Student: The target is thioredoxin, a small redox protein. Its site is a surface of loops and helices with some adjoining strand, and the binder is an antibody Fv, numbered sequentially along each chain.

The target sequence is: MKIVVYGTGCANCQALENNARKAVEELGVDAEIVKVKEMDKIFEAGITGTPGLGIDGEIKSMGRIPSADEIKKWINAKK

The starting design is: VH: EVQLVQSGAEVKKPGASVKVSCKASGYTFTDYAMHWVRQAPGQGLEWIGGINIRKGITIYRRKFQGRVTMTADTSTSTVYMELSSLRSEDTAVYYCARLGPHDKLYWGQGTLVTVSS VL: DVQVTQSPSSLSASVGDRVTITCRSSQSLTSLDGDNFLSWYLHKPGKAPQLLIYEGSTRESGVPDRFSGSGSGTDFTLTISSLQPEDFATYYCMQAYDLLFTFGQGTKVEIK

Folding the sequences together gives this model.
């Protein structure tokens, strides 16, 4: 499982990353958290507001910071 | 090898619209976003907005929201920027620019749009 | 929107002079990993803008070493160590820290 945090590394981006790590740790899933920081790549992914979150190539949120519980729900909804 | 070739100069009256084209070559058109930047006489560079060509998603500077539309035609590798409700303040050279790695912009030659009564 | 403001708006200088231009942003352009999202461009009338410096301090390929960038956080500086005849131009900083990249208002470097 690959979880992508889209953003240049601002405080909101860090908060999203922390929530994603918390979700992964609490579920005990094998997941890689990757950061995409270049504006070109962020916009190419279809993100129009940072931070953004993707799971296995699917954009789950943008322009807000989902909670760890919200991220857990998305992870658990995956087959 | 990246080339961006823009349409020719335009003269418009206040209240009209203008549509500037930007034909891209030398790269895979859908792999890169296209941005538009303008420079009014005696002024600095002003970013207007951008289009994600593959997804057709646009983002505009708030100042232009509601007056600007960006579109892409993948069959001709051409991006369009349309600016409506033109004012004399919109007189500028309009550039298309492809954003690449390291925030490098590859620029078109510019299109002069003159808005005068 | 992130605002970037350049200083000075213009300056007059002679060939061989050291020139310093500053760019100040309304918020930090430095990521928590220490990456700087600030670039410098050179613009001459009738030509497309040319990238000089990216990531705050990295010189673009083919750019002479008299151009250097420095700074972090909200304050960045472009330095031209020995001004050459081809360096008389307008210089812009550009932030790319959010999706709405913005340019400074420009600094015109003129022959004294």
């Amino acid at each position: 499982m690959k979880i992508v945090v889209y953003g240049t590394g601002c405080a909101n981006c860090q908060a999203l990353e922390n929530n994603a790590r918390k979700a992964v740790e609490e579920l005990g899933v094998d997941a890689e958290i990757v950061k995409v920081k270049e504006m070109d790549k962020i916009f190419e992914a279809g993100i129009t507001g940072t931070p953004g979150l993707g799971i296995d190539g699917e954009i789950k949120s943008m322009g807000r910071i989902p909670s760890a519980d919200e991220i857990k729900k998305w992870i658990n909804a995956k087959k | 090898e990246v080339q961006l070739v823009q349409s020719g100069a335009e003269v418009k009256k206040p209240g009209a619209s203008v549509k500037v084209s930007c034909k891209a070559s030398g790269y895979t058109f859908t792999d890169y976003a296209m941005h538009w930047v303008r420079q009014a006489p005696g002024q600095g560079l002003e970013w207007i907005g951008g289009i994600n060509i593959r997804k057709g998603i646009t983002i505009y500077r708030r100042k232009f929201q509601g007056r600007v539309t960006m579109t892409a035609d993948t069959s001709t590798s051409t991006v369009y920027m349309e600016l409506s409700s033109l004012r004399s303040e919109d007189t500028a050279v309009y550039y298309c620019a492809r954003l690449g790695p390291h925030d490098k912009l590859y620029w078109g030659q510019g299109t002069l749009v003159t808005v005068s009564s | 929107d992130v605002q970037v403001t350049q200083s000075p708006s213009s300056l007059s200088a002679s060939v061989g002079d050291r020139v310093t231009i500053t760019c100040r942003s309304s918020q930090s352009l430095t990521s928590l990993d220490g990456d700087n999202f600030l670039s410098w461009y050179l613009h001459k009338p009738g030509k497309a803008p040319q990238l000089l410096i990216y990531e705050g301090s990295t010189r673009e390929s083919g750019v002479p070493d008299r151009f250097s960038g420095s700074g972090s956080g909200t304050d960045f500086t472009l330095t031209i160590s020995s001004l050459q005849p081809e360096d008389f131009a307008t210089y812009y900083c550009m932030q790319a820290y959010d999706l709405l990249f913005t340019f400074g208002q420009g600094t015109k470097v003129e022959i004294k």

How are the variants judged?

Tutor: Structures and outcomes alike come from computational prediction, with nothing measured. Each variant is made from the best design so far, the incumbent, and compared with it.

Student: Light-chain p.Ala96Ile changes a CDR-L3 alanine that grazes target Thr8 and Met39. What happens?

Tutor: Predicted affinity stays about level, so alanine remains. Isoleucine rests against target Met39 and light-chain Asp98 gains a hydrogen bond to target Thr50, but light-chain Tyr97 loses its backbone bond to target Thr8. These changes may cancel.

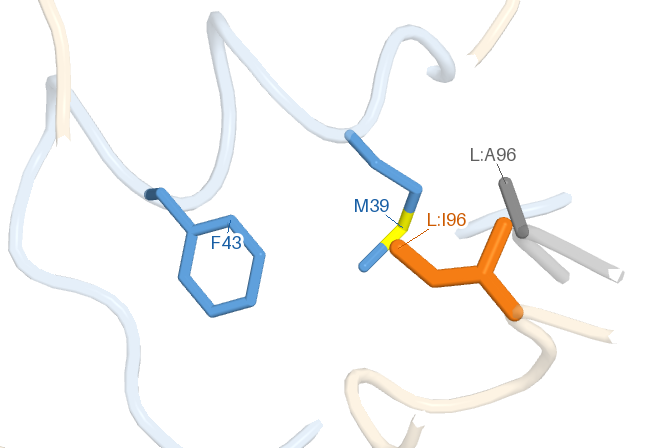
Light-chain p.Ala96Ile beside target Met39 and Phe43, with the old side chain gray, the new one orange and target residues blue. Dashes in these pictures mark polar contacts in a single prediction; the description keeps to bonds found in a majority of the models.

Student: What about heavy-chain p.Gly100His, in CDR-H3, where glycine just reaches target Asp40?

Tutor: It is predicted to be harmless, without benefit, and is not kept. Histidine hardly engages Asp40 either, which probably explains the tie.

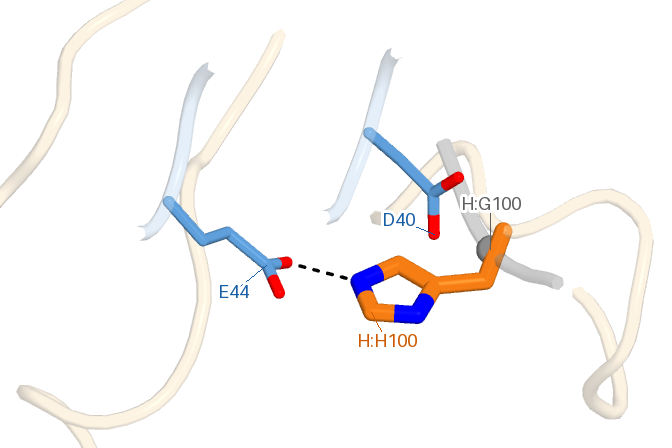
Heavy-chain p.Gly100His with target Asp40 and Glu44.

Student: In CDR-L1, light-chain Leu32 touches target Gln14 and hydrogen-bonds to target Gly9, backbone to backbone. How does p.Leu32Gly fare?

Tutor: It is expected to reduce affinity. No reliable pose emerges, so the new contacts are unknown. Glycine may cost both side-chain packing and loop rigidity.

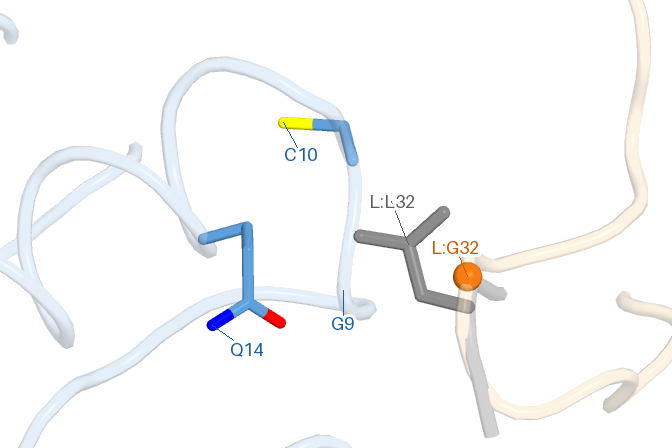
Light-chain p.Leu32Gly with target Gly9, Cys10 and Gln14.

Student: Heavy-chain p.Tyr32His replaces a CDR-H1 tyrosine that skims target Asp40. What follows?

Tutor: Predicted affinity increases, and this variant becomes the incumbent. Histidine hydrogen-bonds to Asp40, probably because its smaller ring places a donor where the carboxylate can use it.

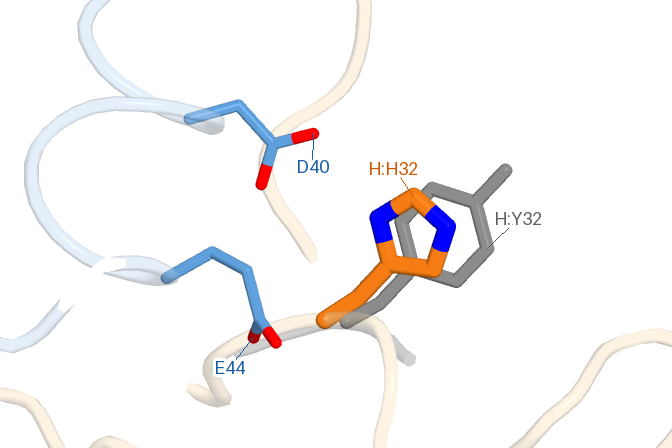
Heavy-chain p.Tyr32His with target Asp40 and Glu44.

Student: And heavy-chain p.Gly50Ser, at a CDR-H2 position in marginal contact with target Phe43?

Tutor: The modelled interaction is essentially unchanged, so glycine stays. Serine also only brushes the ring, apparently adding little.

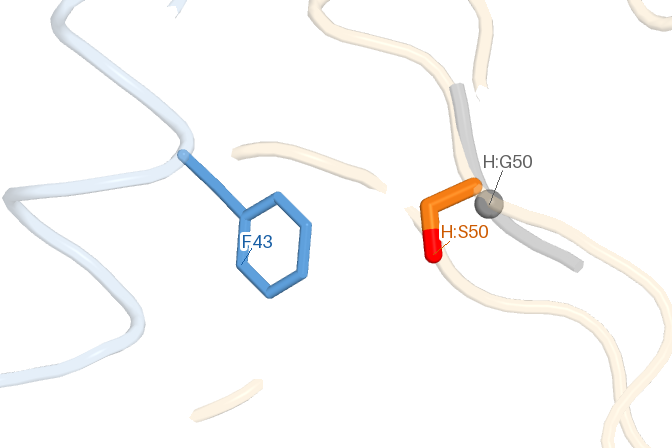
Heavy-chain p.Gly50Ser with target Phe43.

Student: Light-chain Asp98, in CDR-L3, scarcely meets target Met39. What does p.Asp98Thr do?

Tutor: It is predicted to be advantageous and is carried forward. Threonine touches Met39 just as lightly, so the contacts do not explain the gain.

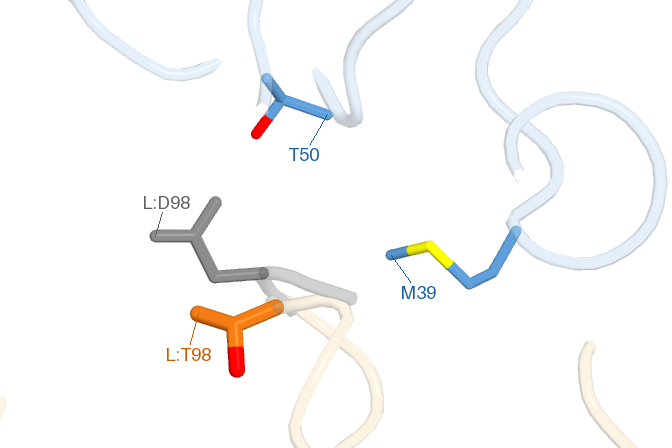
Light-chain p.Asp98Thr with target Met39 and Thr50.

Student: Light-chain p.Ser31Tyr alters a CDR-L1 serine lying against target Gly9. What is the result?

Tutor: Predicted affinity decreases sharply. Tyrosine contacts target Thr8, Gly9 and Lys37, but hydrogen bonds vanish between light-chain Leu32 and target Gly9, and between heavy-chain His32 and target Asp40. The bulky ring plausibly shifts the antibody out of position.

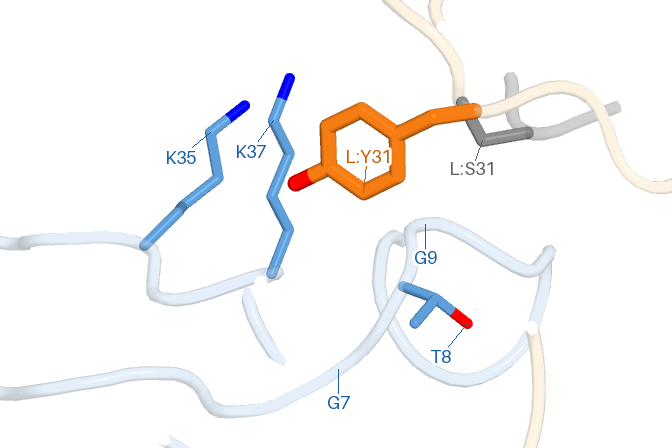
Light-chain p.Ser31Tyr with target Gly7, Thr8, Gly9, Lys35 and Lys37.

Student: How about heavy-chain p.Ala33Ser, where the CDR-H1 alanine sits against target Phe43?

Tutor: The modelled interaction gets much stronger, giving a new incumbent. Serine keeps that contact, while heavy-chain His102 gains a backbone hydrogen bond to target Glu38 and heavy-chain Asp103 settles against the same glutamate, despite their like charges. The benefit may be indirect, through the seating of CDR-H3.

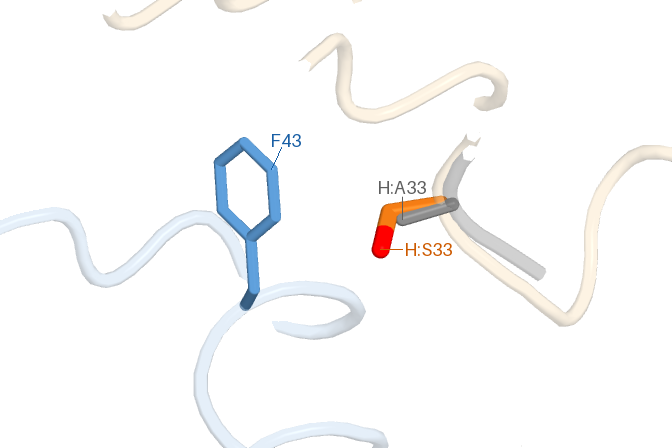
Heavy-chain p.Ala33Ser with target Phe43.

Student: Back at light-chain Ser31, against target Gly9, what comes of p.Ser31Glu?

Tutor: It is predicted to be harmful. Glutamate still touches Gly9 and forms a salt bridge with target Lys37, yet light-chain Leu32 again loses its backbone bond to Gly9. Both larger replacements break that bond, suggesting that this position needs a small residue.

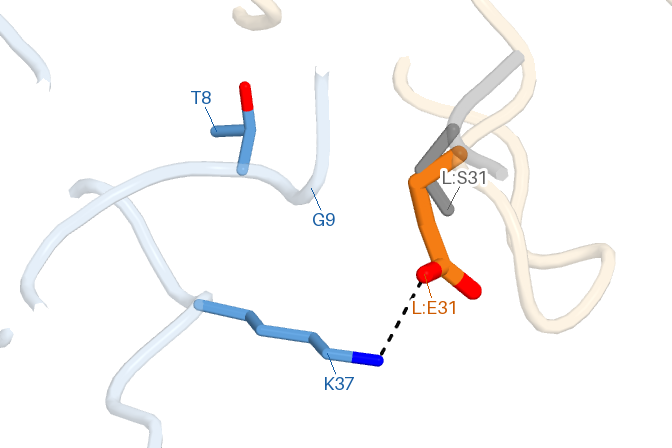
Light-chain p.Ser31Glu with target Thr8, Gly9 and Lys37.

Student: Heavy-chain Asn52, in CDR-H2, leans on target Phe43 and hydrogen-bonds to the target backbone at Phe43 and Glu44. What about p.Asn52Val?

Tutor: The mutation is predicted to be tolerated, though the incumbent stands. Valine's side chain cannot hydrogen-bond, but it nestles against both residues, and heavy-chain Leu99 now reaches target Phe43. Added packing may offset the missing bonds.

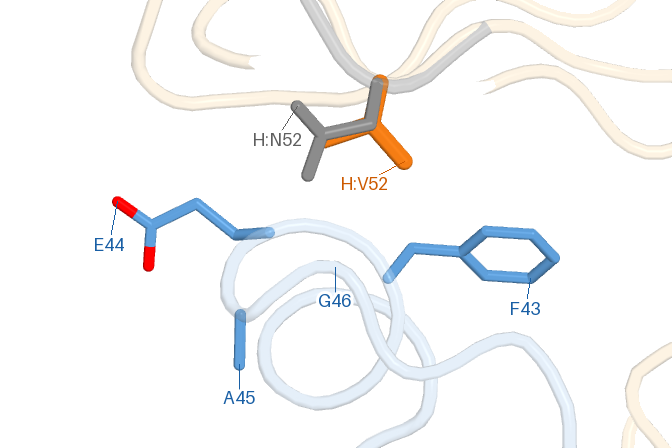
Heavy-chain p.Asn52Val with target Phe43, Glu44, Ala45 and Gly46.

Student: Light-chain p.Phe37Gln swaps a CDR-L1 ring resting on target Thr8. How does it compare?

Tutor: The modelled interaction gets far weaker. Glutamine finds no lasting contact, and light-chain Tyr97 loses its hydrogen bond to the backbone of target Cys10. The rigid ring probably supports this patch as a flexible amide cannot.

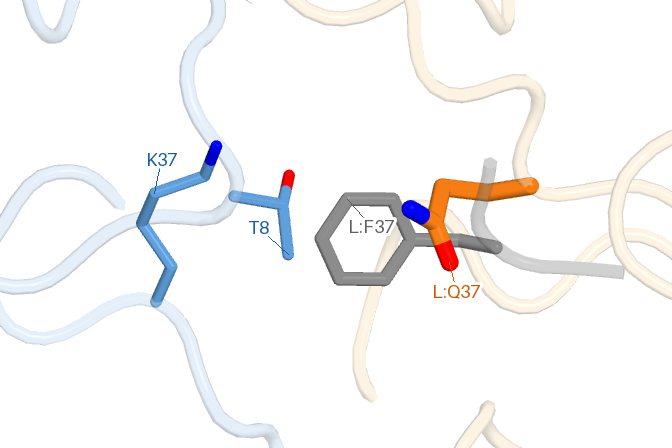
Light-chain p.Phe37Gln with target Thr8 and Lys37.

Student: In that same loop, light-chain Asp33 forms salt bridges with target Lys35 and Lys37. What does p.Asp33Glu change?

Tutor: Predicted affinity holds steady, and aspartate is retained. Glutamate pairs with the same lysines, suggesting that either length can deliver the negative charge.

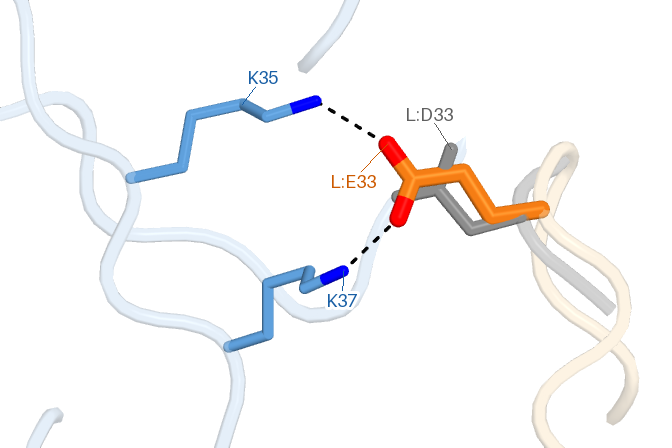
Light-chain p.Asp33Glu with target Lys35 and Lys37.

Student: Heavy-chain Asp103, in CDR-H3, touches target Met39 and the like-charged Glu38, and hydrogen-bonds to the target backbone at Met39 and Asp40. What happens with p.Asp103Leu?

Tutor: Predicted affinity decreases. Leucine keeps only the packing against Met39, and hydrogen bonds elsewhere on the heavy chain rearrange. Aspartate's bonds to the backbone seem to outweigh any repulsion.

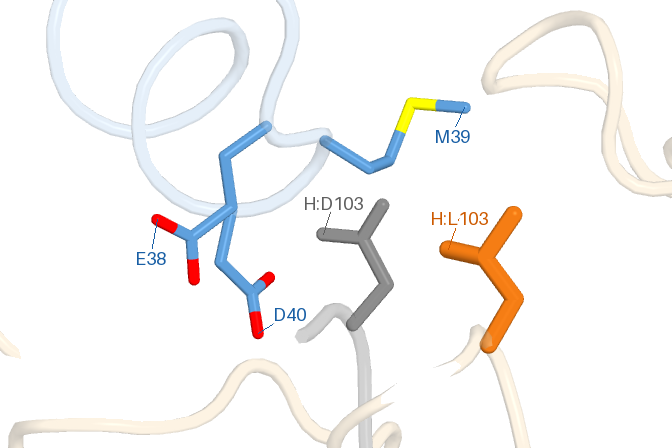
Heavy-chain p.Asp103Leu with target Glu38, Met39 and Asp40.

Student: And light-chain p.Phe101Val, where the CDR-L3 phenylalanine lies against target Met39?

Tutor: It is predicted to be severely damaging. Valine makes no consistent contact, and heavy-chain His102 and Asp103 lose their contacts with target Glu38. It is probably too short to reach the methionine, whose flexible, sulfur-bearing side chain suits an aromatic partner.

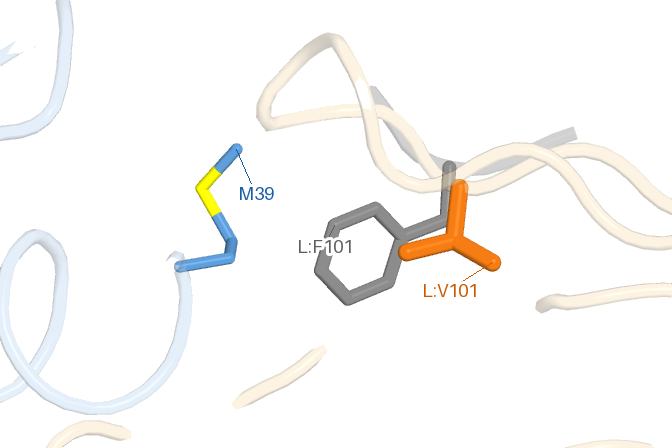
Light-chain p.Phe101Val with target Met39.

Student: Heavy-chain p.Gly50Tyr revisits the glycine at the fringe of target Phe43. How does it fare?

Tutor: Little change in affinity is expected, and it is not adopted. Tyrosine and heavy-chain Leu99 gain contact with Phe43 while heavy-chain Asn52 and Ile59 lose it, which looks like an even trade.

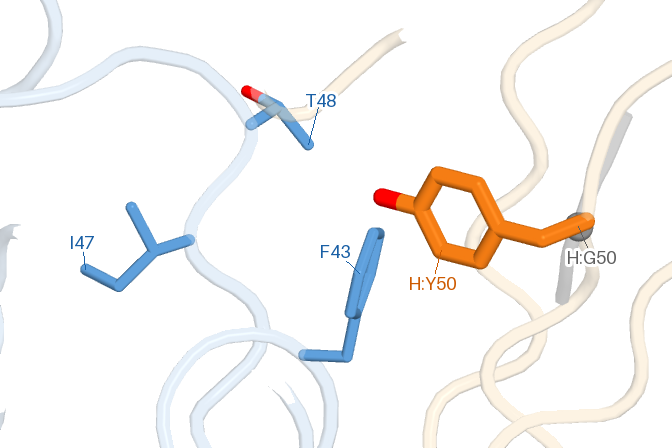
Heavy-chain p.Gly50Tyr with target Phe43, Ile47 and Thr48.

Student: Heavy-chain Arg54, in CDR-H2, makes a salt bridge with target Glu44. What does p.Arg54Tyr do?

Tutor: The modelled interaction gets weaker. Tyrosine has no stable hold on the target, so losing the charge pair is the likely cause.

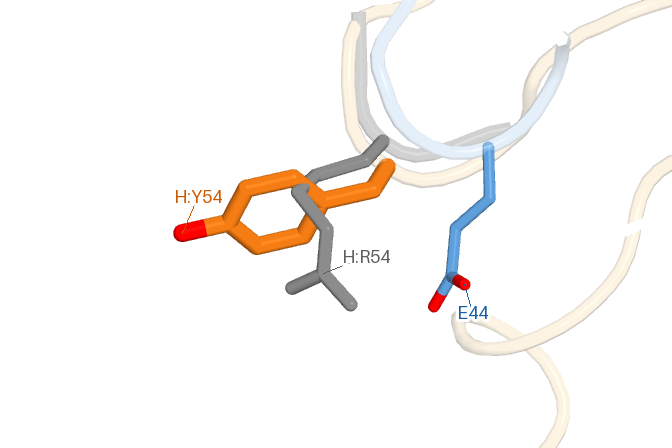
Heavy-chain p.Arg54Tyr with target Glu44.

Student: Which variant is best overall?

Tutor: The one combining heavy-chain p.Tyr32His/p.Ala33Ser with light-chain p.Asp98Thr. Together these mutations are expected to enhance affinity greatly over the start, and the interface is confidently modelled.

Its sequence is: VH: EVQLVQSGAEVKKPGASVKVSCKASGYTFTDHSMHWVRQAPGQGLEWIGGINIRKGITIYRRKFQGRVTMTADTSTSTVYMELSSLRSEDTAVYYCARLGPHDKLYWGQGTLVTVSS VL: DVQVTQSPSSLSASVGDRVTITCRSSQSLTSLDGDNFLSWYLHKPGKAPQLLIYEGSTRESGVPDRFSGSGSGTDFTLTISSLQPEDFATYYCMQAYTLLFTFGQGTKVEIK

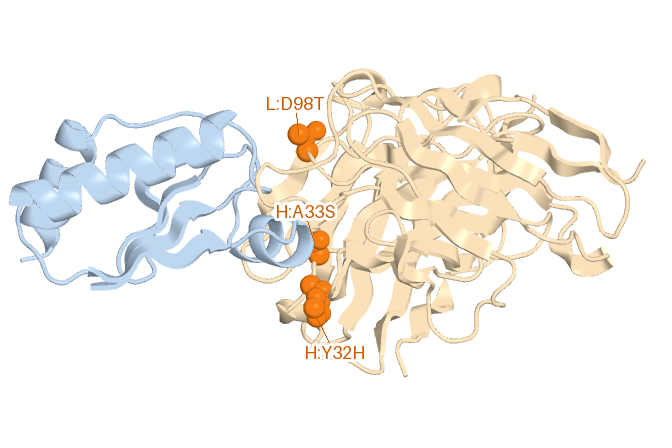
The whole final complex, with the target pale blue, the binder pale orange and side chains that differ from the start as orange spheres.

Student: What does this target want from a binder?

Tutor: The predictions favor aromatic rings at light-chain 37 and 101, against target Thr8 and Met39. Beside target Gly9, they favor a small serine at light-chain 31 and leucine at 32, preserving the backbone hydrogen bond. Either acidic residue serves at light-chain 33, facing the target's lysines, and threonine is preferred to aspartate at light-chain 98, for unclear reasons.

Along the target's acidic helix, they favor polar heavy-chain partners: His32 for target Asp40, Ser33 beside target Phe43, positive Arg54 for target Glu44, and Asp103 for the target backbone. Extra bulk at heavy-chain 50 or 100, or light-chain 96, brings no predicted benefit. The changes to avoid, on these predictions, are enlarging light-chain Ser31, stripping away light-chain Leu32 or either phenylalanine ring, and trading heavy-chain Arg54 or Asp103 for a more hydrophobic residue.